# A nanobody against 6-carboxy-5,6,7,8-tetrahydropterin synthase

A tyrosine on a proline-rich loop marked the site on the target, 6-carboxy-5,6,7,8-tetrahydropterin synthase from Pseudomonadota. The binder was a 117-residue nanobody. All structures and binding changes here were computed, not measured.

Target sequence: MITLSKTFTIEAAHYLPERPNPHGHSYEVEVWVKGDENSDYVIGEAKFDQKASAVVSQLDHRVLNDVIPVPTTENIARWIWNNLESELSLFKVVVRRPTIKMACEYYGGNYGIRGYAFTQPK

Starting nanobody: EVQLVESGGGLVQPGGSLRLSCAASGGTSNSIVDGWFRQAPGKEREFVAAIIASLGRTAYADSVKGRFTISADNSKNTAYLQMNSLKPEDTAVYYCAKGNQVKWRDWGQGTLVTVSS

In silico complex, binder last:
Amino acid sequence: MITLSKTFTIEAAHYLPERPNPHGHSYEVEVWVKGDENSDYVIGEAKFDQKASAVVSQLDHRVLNDVIPVPTTENIARWIWNNLESELSLFKVVVRRPTIKMACEYYGGNYGIRGYAFTQPK
Amino acid sequence: EVQLVESGGGLVQPGGSLRLSCAASGGTSNSIVDGWFRQAPGKEREFVAAIIASLGRTAYADSVKGRFTISADNSKNTAYLQMNSLKPEDTAVYYCAKGNQVKWRDWGQGTLVTVSS
Repeated sequence: MITLSKTFTIEAAHYLPERPNPHGHSYEVEVWVKGDENSDYVIGEAKFDQKASAVVSQLDHRVLNDVIPVPTTENIARWIWNNLESELSLFKVVVRRPTIKMACEYYGGNYGIRGYAFTQPK
Repeated sequence: EVQLVESGGGLVQPGGSLRLSCAASGGTSNSIVDGWFRQAPGKEREFVAAIIASLGRTAYADSVKGRFTISADNSKNTAYLQMNSLKPEDTAVYYCAKGNQVKWRDWGQGTLVTVSS
């Protein structure tokens, strides 16, 4: 398996149910795609940039609650994955919060709404 | 398909109060988050408040914090927005929404709130 990645920076604010004070943050977003290791290309650079930026830019300069009901780093990563998986052969999405030195790596999967109370507290 | 219907909008003087309701009916909903949004003339729709009723957790936009209170009554399948100390800047069409943690799924048609003398 071979992968290719592209990194974006977004500036966004959010209001979280567990955090009463809103904050603006810089996020670093990495989109990783997988390809056939026997091919000369995973994906063309222009196509990759066009598809990935079209989704990631929707979060830039936004109050994330407009788009994502609970805009945790994990749910931002899930949102980006969900909006790109039909366009790109995703390996992972990484969302970094540089100011607090934290990152979420999301490799895809089903996130069950019914299991909300049994998932990681935030 | 879940249908959301807002009610409780109207004309109110500055400093007044209104309580909006969002009744949900029809279909099966996997939603866990109730939200309120508003759209003033010539502006984009903006987030106002959200609640995860099962956890008693709320979030508010800065512009309404301390004046608005979101709540939910699971027995009536209804969410509420109590709006106090209303200002002319609060004039907008108010929409309710339901979703999961990642996506707003269902939207109401809106109810008009006008704050003016």

Numbering ran sequentially along each chain, without an antibody scheme. Each step made substitutions in the parent, the best design up to that point.

## 1. N30M and A59W

In the binder, N30 in CDR1 had no lasting target contact, while A59 in CDR2 lay against target Y15 and P17. The variant's predicted binding was judged far worse than the parent's. It could not be placed reliably on the target. Tryptophan may have been too bulky beside that loop, although neither substitution was tested alone.

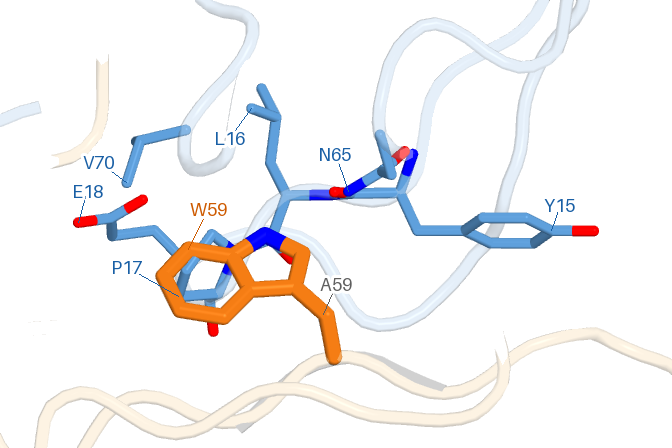
A59W overlaid on the parent's pose near target Y15 and P17, with the old side chain gray, the new one orange and target residues blue. Each close-up shows one of several predicted models, with close polar atoms joined by dashes; the text counts only contacts that most of the models share.

## 2. I52V

Binder I52 in CDR2 grazed target P17 and V70. Variant and parent were predicted to bind about the same, so the parent stayed. Valine kept only a faint contact with target V70, suggesting that the extra carbon had contributed little.

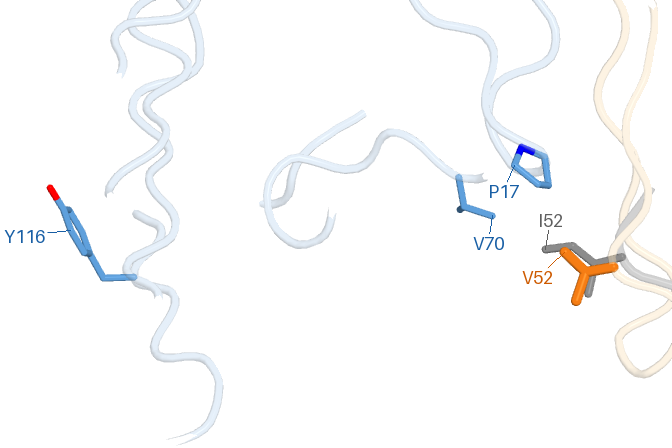
I52V near target P17, V70 and Y116.

## 3. Q101M and K103P

Binder Q101 in CDR3 paired its backbone with that of target V70, packed against V70 and Y116, and hydrogen-bonded to Y111. Binder K103 only brushed target V67 and P69. Together, the substitutions were a large setback for predicted binding. No dependable pose emerged. Losing the glutamine amide or constraining the loop with proline could each have been responsible.

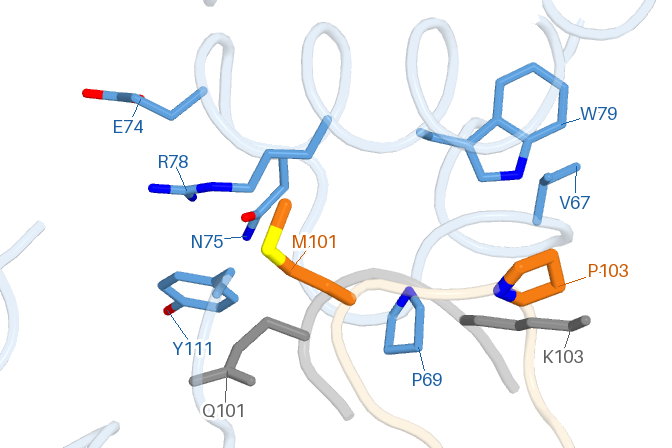
Q101M and K103P overlaid on the parent's pose near target V67, P69 and Y111.

## 4. R105I

Binder R105 in CDR3 made marginal contact with target I113. The variant was predicted to be a far stronger binder and became the parent. Isoleucine only grazed target G115. Meanwhile, binder D62 lost a backbone hydrogen bond to target Y15, and binder Q101 lost its packing against target Y116. These contacts did not explain the gain.

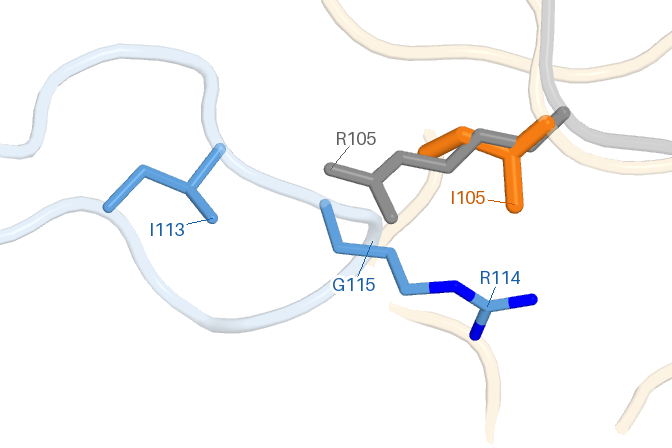
R105I beside target I113, R114 and G115.

## 5. W104I

Binder W104 in CDR3 hydrogen-bonded to the backbone of target N65 and rested against V67 and P69. The substitution appeared to leave computed affinity much lower. The variant had no reliable pose, probably because isoleucine offered neither the broad indole ring nor its hydrogen-bond donor.

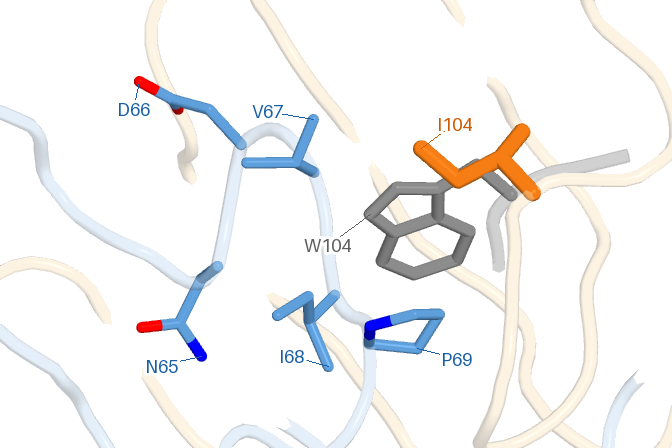
W104I overlaid on the parent's pose near target N65, V67 and P69.

## 6. I32V and V102P

Binder I32 in CDR1 leaned on target F118, while binder V102 in CDR3 nestled among target N75, R78, W79, Y111 and G112. The pair was expected to make the nanobody a much looser binder. Its placement became uncertain. Proline may have distorted a closely fitted part of CDR3, but its effect was not separated from that of I32V.

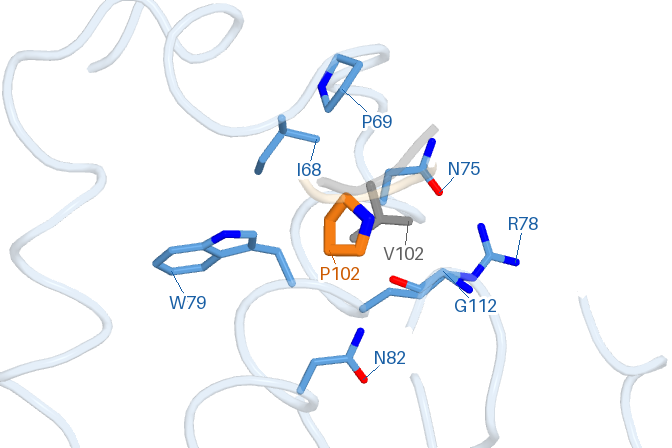
V102P overlaid on the parent's pose near target N75, R78 and W79.

## 7. T58Y and W104Y

Binder T58 in CDR2 skimmed target P17 and E18, and binder W104 held target N65, V67 and P69. Against the parent, modelled binding was judged far worse. Binder Y58 grazed target L16 and P17, while binder Y104 packed only against target P69. The lost hydrogen bond and reduced packing suggested that tyrosine could not reproduce the indole's geometry, though T58Y may also have mattered.

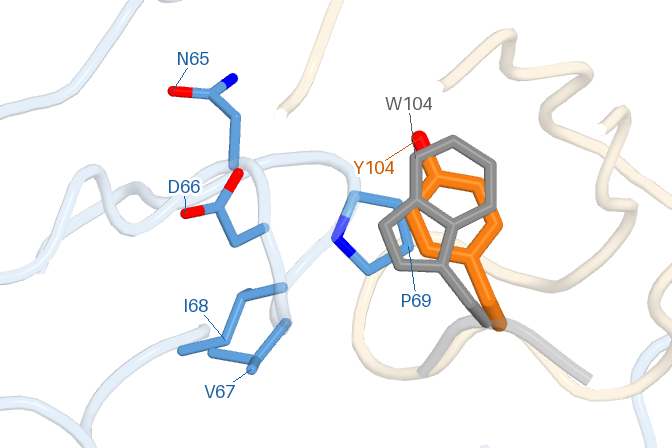
W104Y beside target N65, V67 and P69.

## 8. N30S and N100Y

Binder N30 now brushed target G115 and Y116, and binder N100 in CDR3 sat against target G112. The variant was predicted to bind much more weakly than the parent. The serine grazed target Y116, the tyrosine met target G115, and binder V102 lost its packing against target W79. The larger side chain may have pulled CDR3 out of position, but neither substitution was isolated.

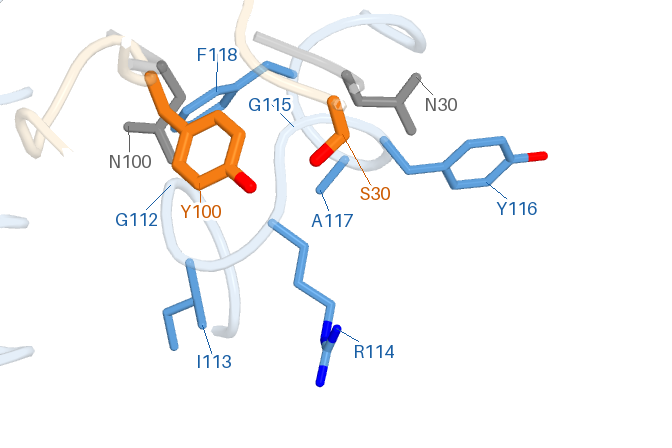
N100Y and N30S near target G112, G115 and Y116.

## 9. N30W and W104L

Binder N30 lay at the fringe by target G115 and Y116, whereas binder W104 engaged target N65, V67 and P69. Introduced together, the substitutions were a major setback for computed binding. No trustworthy pose resulted. Removing the indole was a plausible cause, as in step 5, although the added bulk in CDR1 could have contributed.

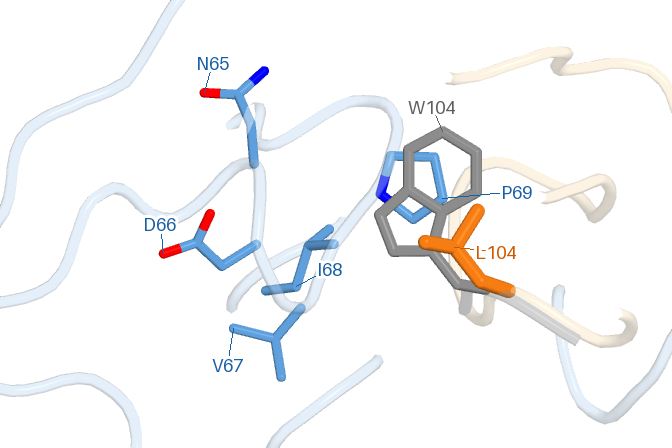
W104L overlaid on the parent's pose near target N65, V67 and P69.

## 10. R57H and T58A

Binder R57 in CDR2 packed against target P17 and E18 and formed a salt bridge with the latter. Binder T58 lightly touched both. The variant was about equal in predicted binding and was not carried forward. Histidine kept the P17 packing and hydrogen-bonded to E18, perhaps compensating for the salt bridge. Alanine grazed target P17, and binder Q101 lost its hydrogen bond to target Y111.

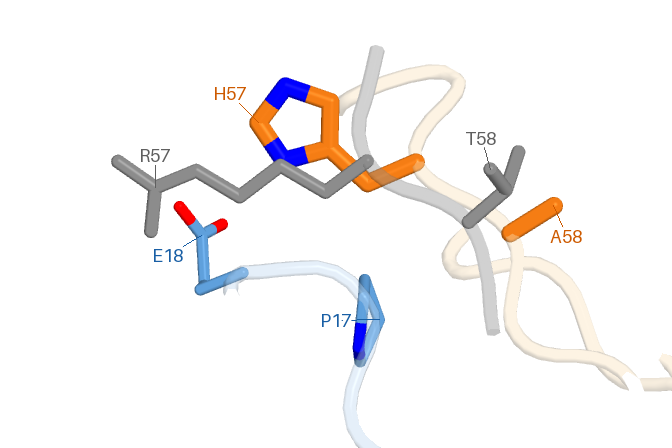
R57H and T58A beside target P17 and E18.

## 11. R57Y and K103T

Binder R57 engaged target P17 and E18 as before, while binder K103 skirted target V67, P69, G112 and I113. The pair seemed to leave predicted affinity higher, and the variant became the parent.

In a shifted pose, the tyrosine packed against target P17 and V70, and the threonine grazed target V67, P69 and W79. Binder Q101 lost its hydrogen bond to target Y111. A ring spanning two nonpolar residues may have suited the site better than a salt bridge, though K103T could have shared the credit.

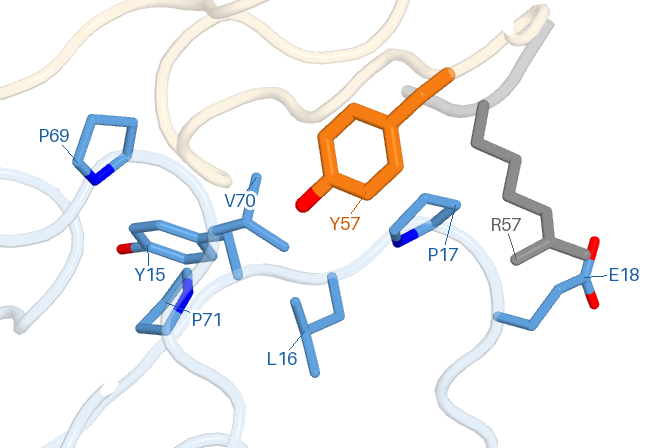
R57Y near target P17, E18 and V70.

## 12. Y57R and N100L

Binder Y57 spanned target P17 and V70, and binder N100 now just reached target P69. These substitutions were predicted to make a far looser binder. The pose moved, with arginine packing only against target P17 and leucine against target P121. Binder D62 lost its packing against target Y15. Giving up the ring's contact with target V70 was one plausible cause.

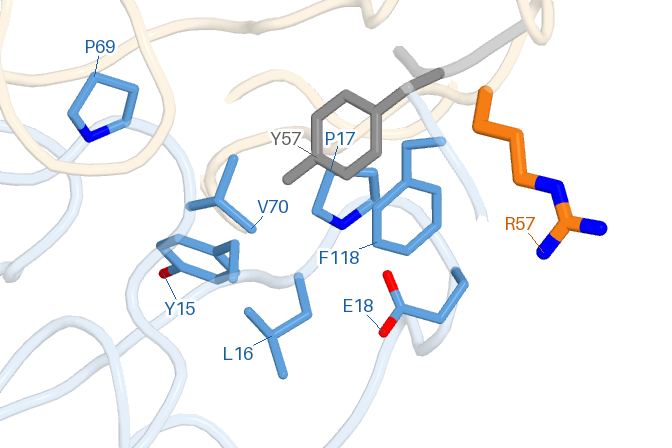
Y57R near target P17, E18 and V70.

## 13. Y57R and N100G

Binder Y57 again started against target P17 and V70, with binder N100 glancing off target P69. Computed binding was judged far worse than the parent's. The pose shifted, arginine kept only target P17, glycine grazed target P69, and binder A59 gained packing against target Y15. The reversion shared with step 12 pointed to the tyrosine's value, but both variants had also lost the asparagine.

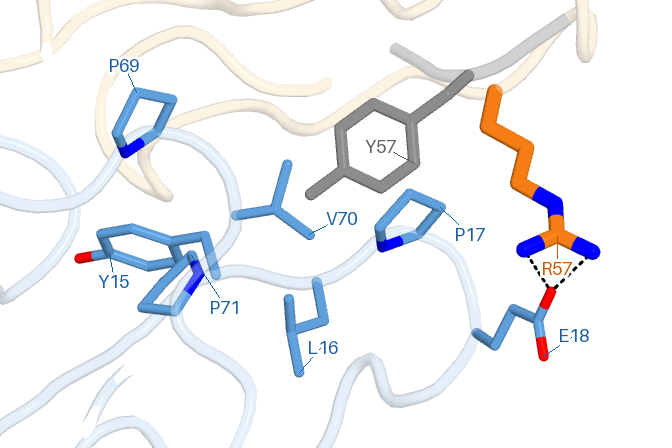
Y57R near target Y15, P17 and V70.

## 14. V33A and Y57F

Binder V33 in CDR1 rested on target P69, and binder Y57 on target P17 and V70. Compared with the parent, the variant was modelled to bind more weakly. Both new residues kept those contacts, and phenylalanine added target L16. Binder A59 and D62 gained packing against target Y15 and P22 respectively, and binder Q101 gained a backbone hydrogen bond to target N75. The contacts therefore left the decline unexplained.

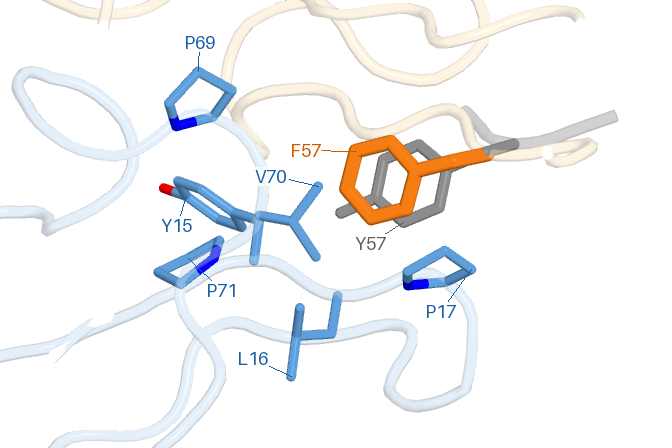
Y57F beside target L16, P17 and V70.

## 15. L55R and A59V

In the binder's CDR2, L55 had no persistent target contact, and A59 only grazed target Y15. The pair improved predicted binding and was carried forward. The pose shifted and valine packed against target Y15 and L16, while arginine found no stable partner. A modest increase in nonpolar bulk probably filled space where tryptophan had seemed too large, although an effect of the added charge remained possible.

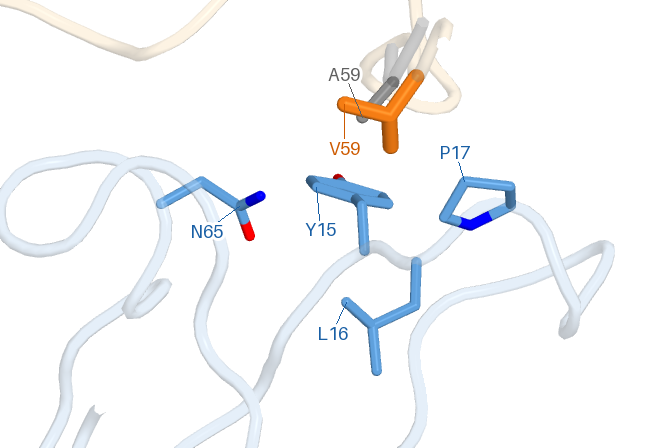
A59V beside target Y15, L16 and P17.

## 16. D106E

Binder D106 in CDR3 made no consistent contact with the target. The variant was essentially no different in predicted binding, so the parent stayed. Binder I105 gained packing against target R114, but glutamate itself found no partner. Keeping the same charge outside the interface likely changed little.

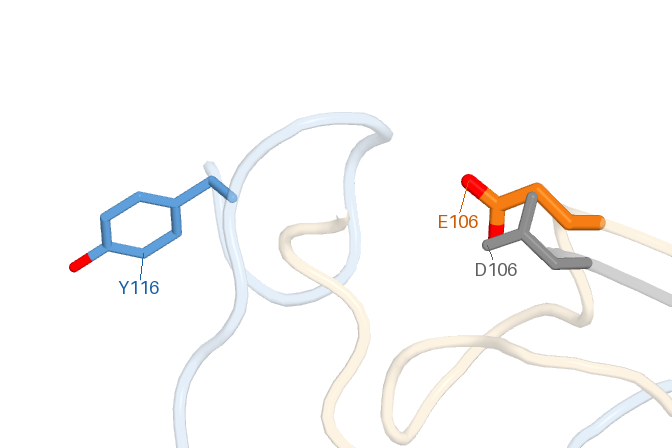
D106E with target Y116.

## The final design and what the target favored

The best design came from step 15 and carried L55R, R57Y, A59V, K103T and R105I. It was predicted to bind far better than the starting nanobody, with a confidently modelled interface.

Final nanobody: EVQLVESGGGLVQPGGSLRLSCAASGGTSNSIVDGWFRQAPGKEREFVAAIIASRGYTVYADSVKGRFTISADNSKNTAYLQMNSLKPEDTAVYYCAKGNQVTWIDWGQGTLVTVSS

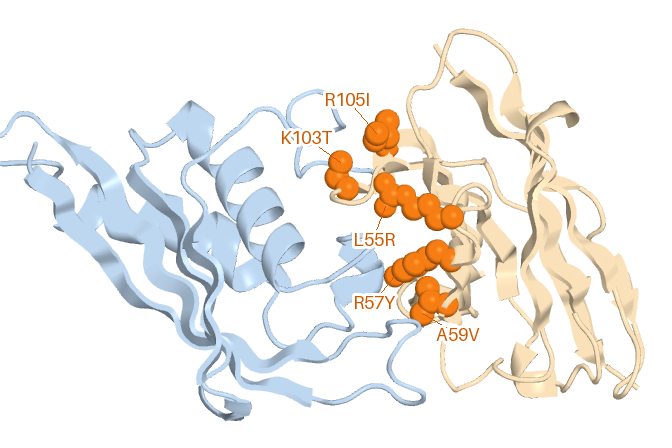
The final complex, with the target pale blue, the binder pale orange and the side chains that differed from the start as orange spheres.

The predictions favored a CDR3 that kept Q101, V102 and W104. The glutamine paired with the backbone of target V70 and hydrogen-bonded to Y111, and the compact valine fitted against target N75, R78, W79 and Y111. The tryptophan covered target V67 and P69 while bonding to the N65 backbone. Isoleucine was strongly preferred to arginine at binder position 105, for no evident structural reason.

In CDR2, the predictions favored tyrosine at 57 across target P17 and V70, and a small branched side chain at 59 against target Y15 and L16, though each arrived with a second substitution. Binder V33 on target P69 and framework residues F37, F47, A61 and D62, set against target Y15, P22, N65 and D66, completed the interface.

The clearest thing to avoid was replacing binder W104. On the weaker evidence of paired substitutions, the predictions also disfavored proline at binder positions 102 and 103, a very large ring at 59, and replacement of N100.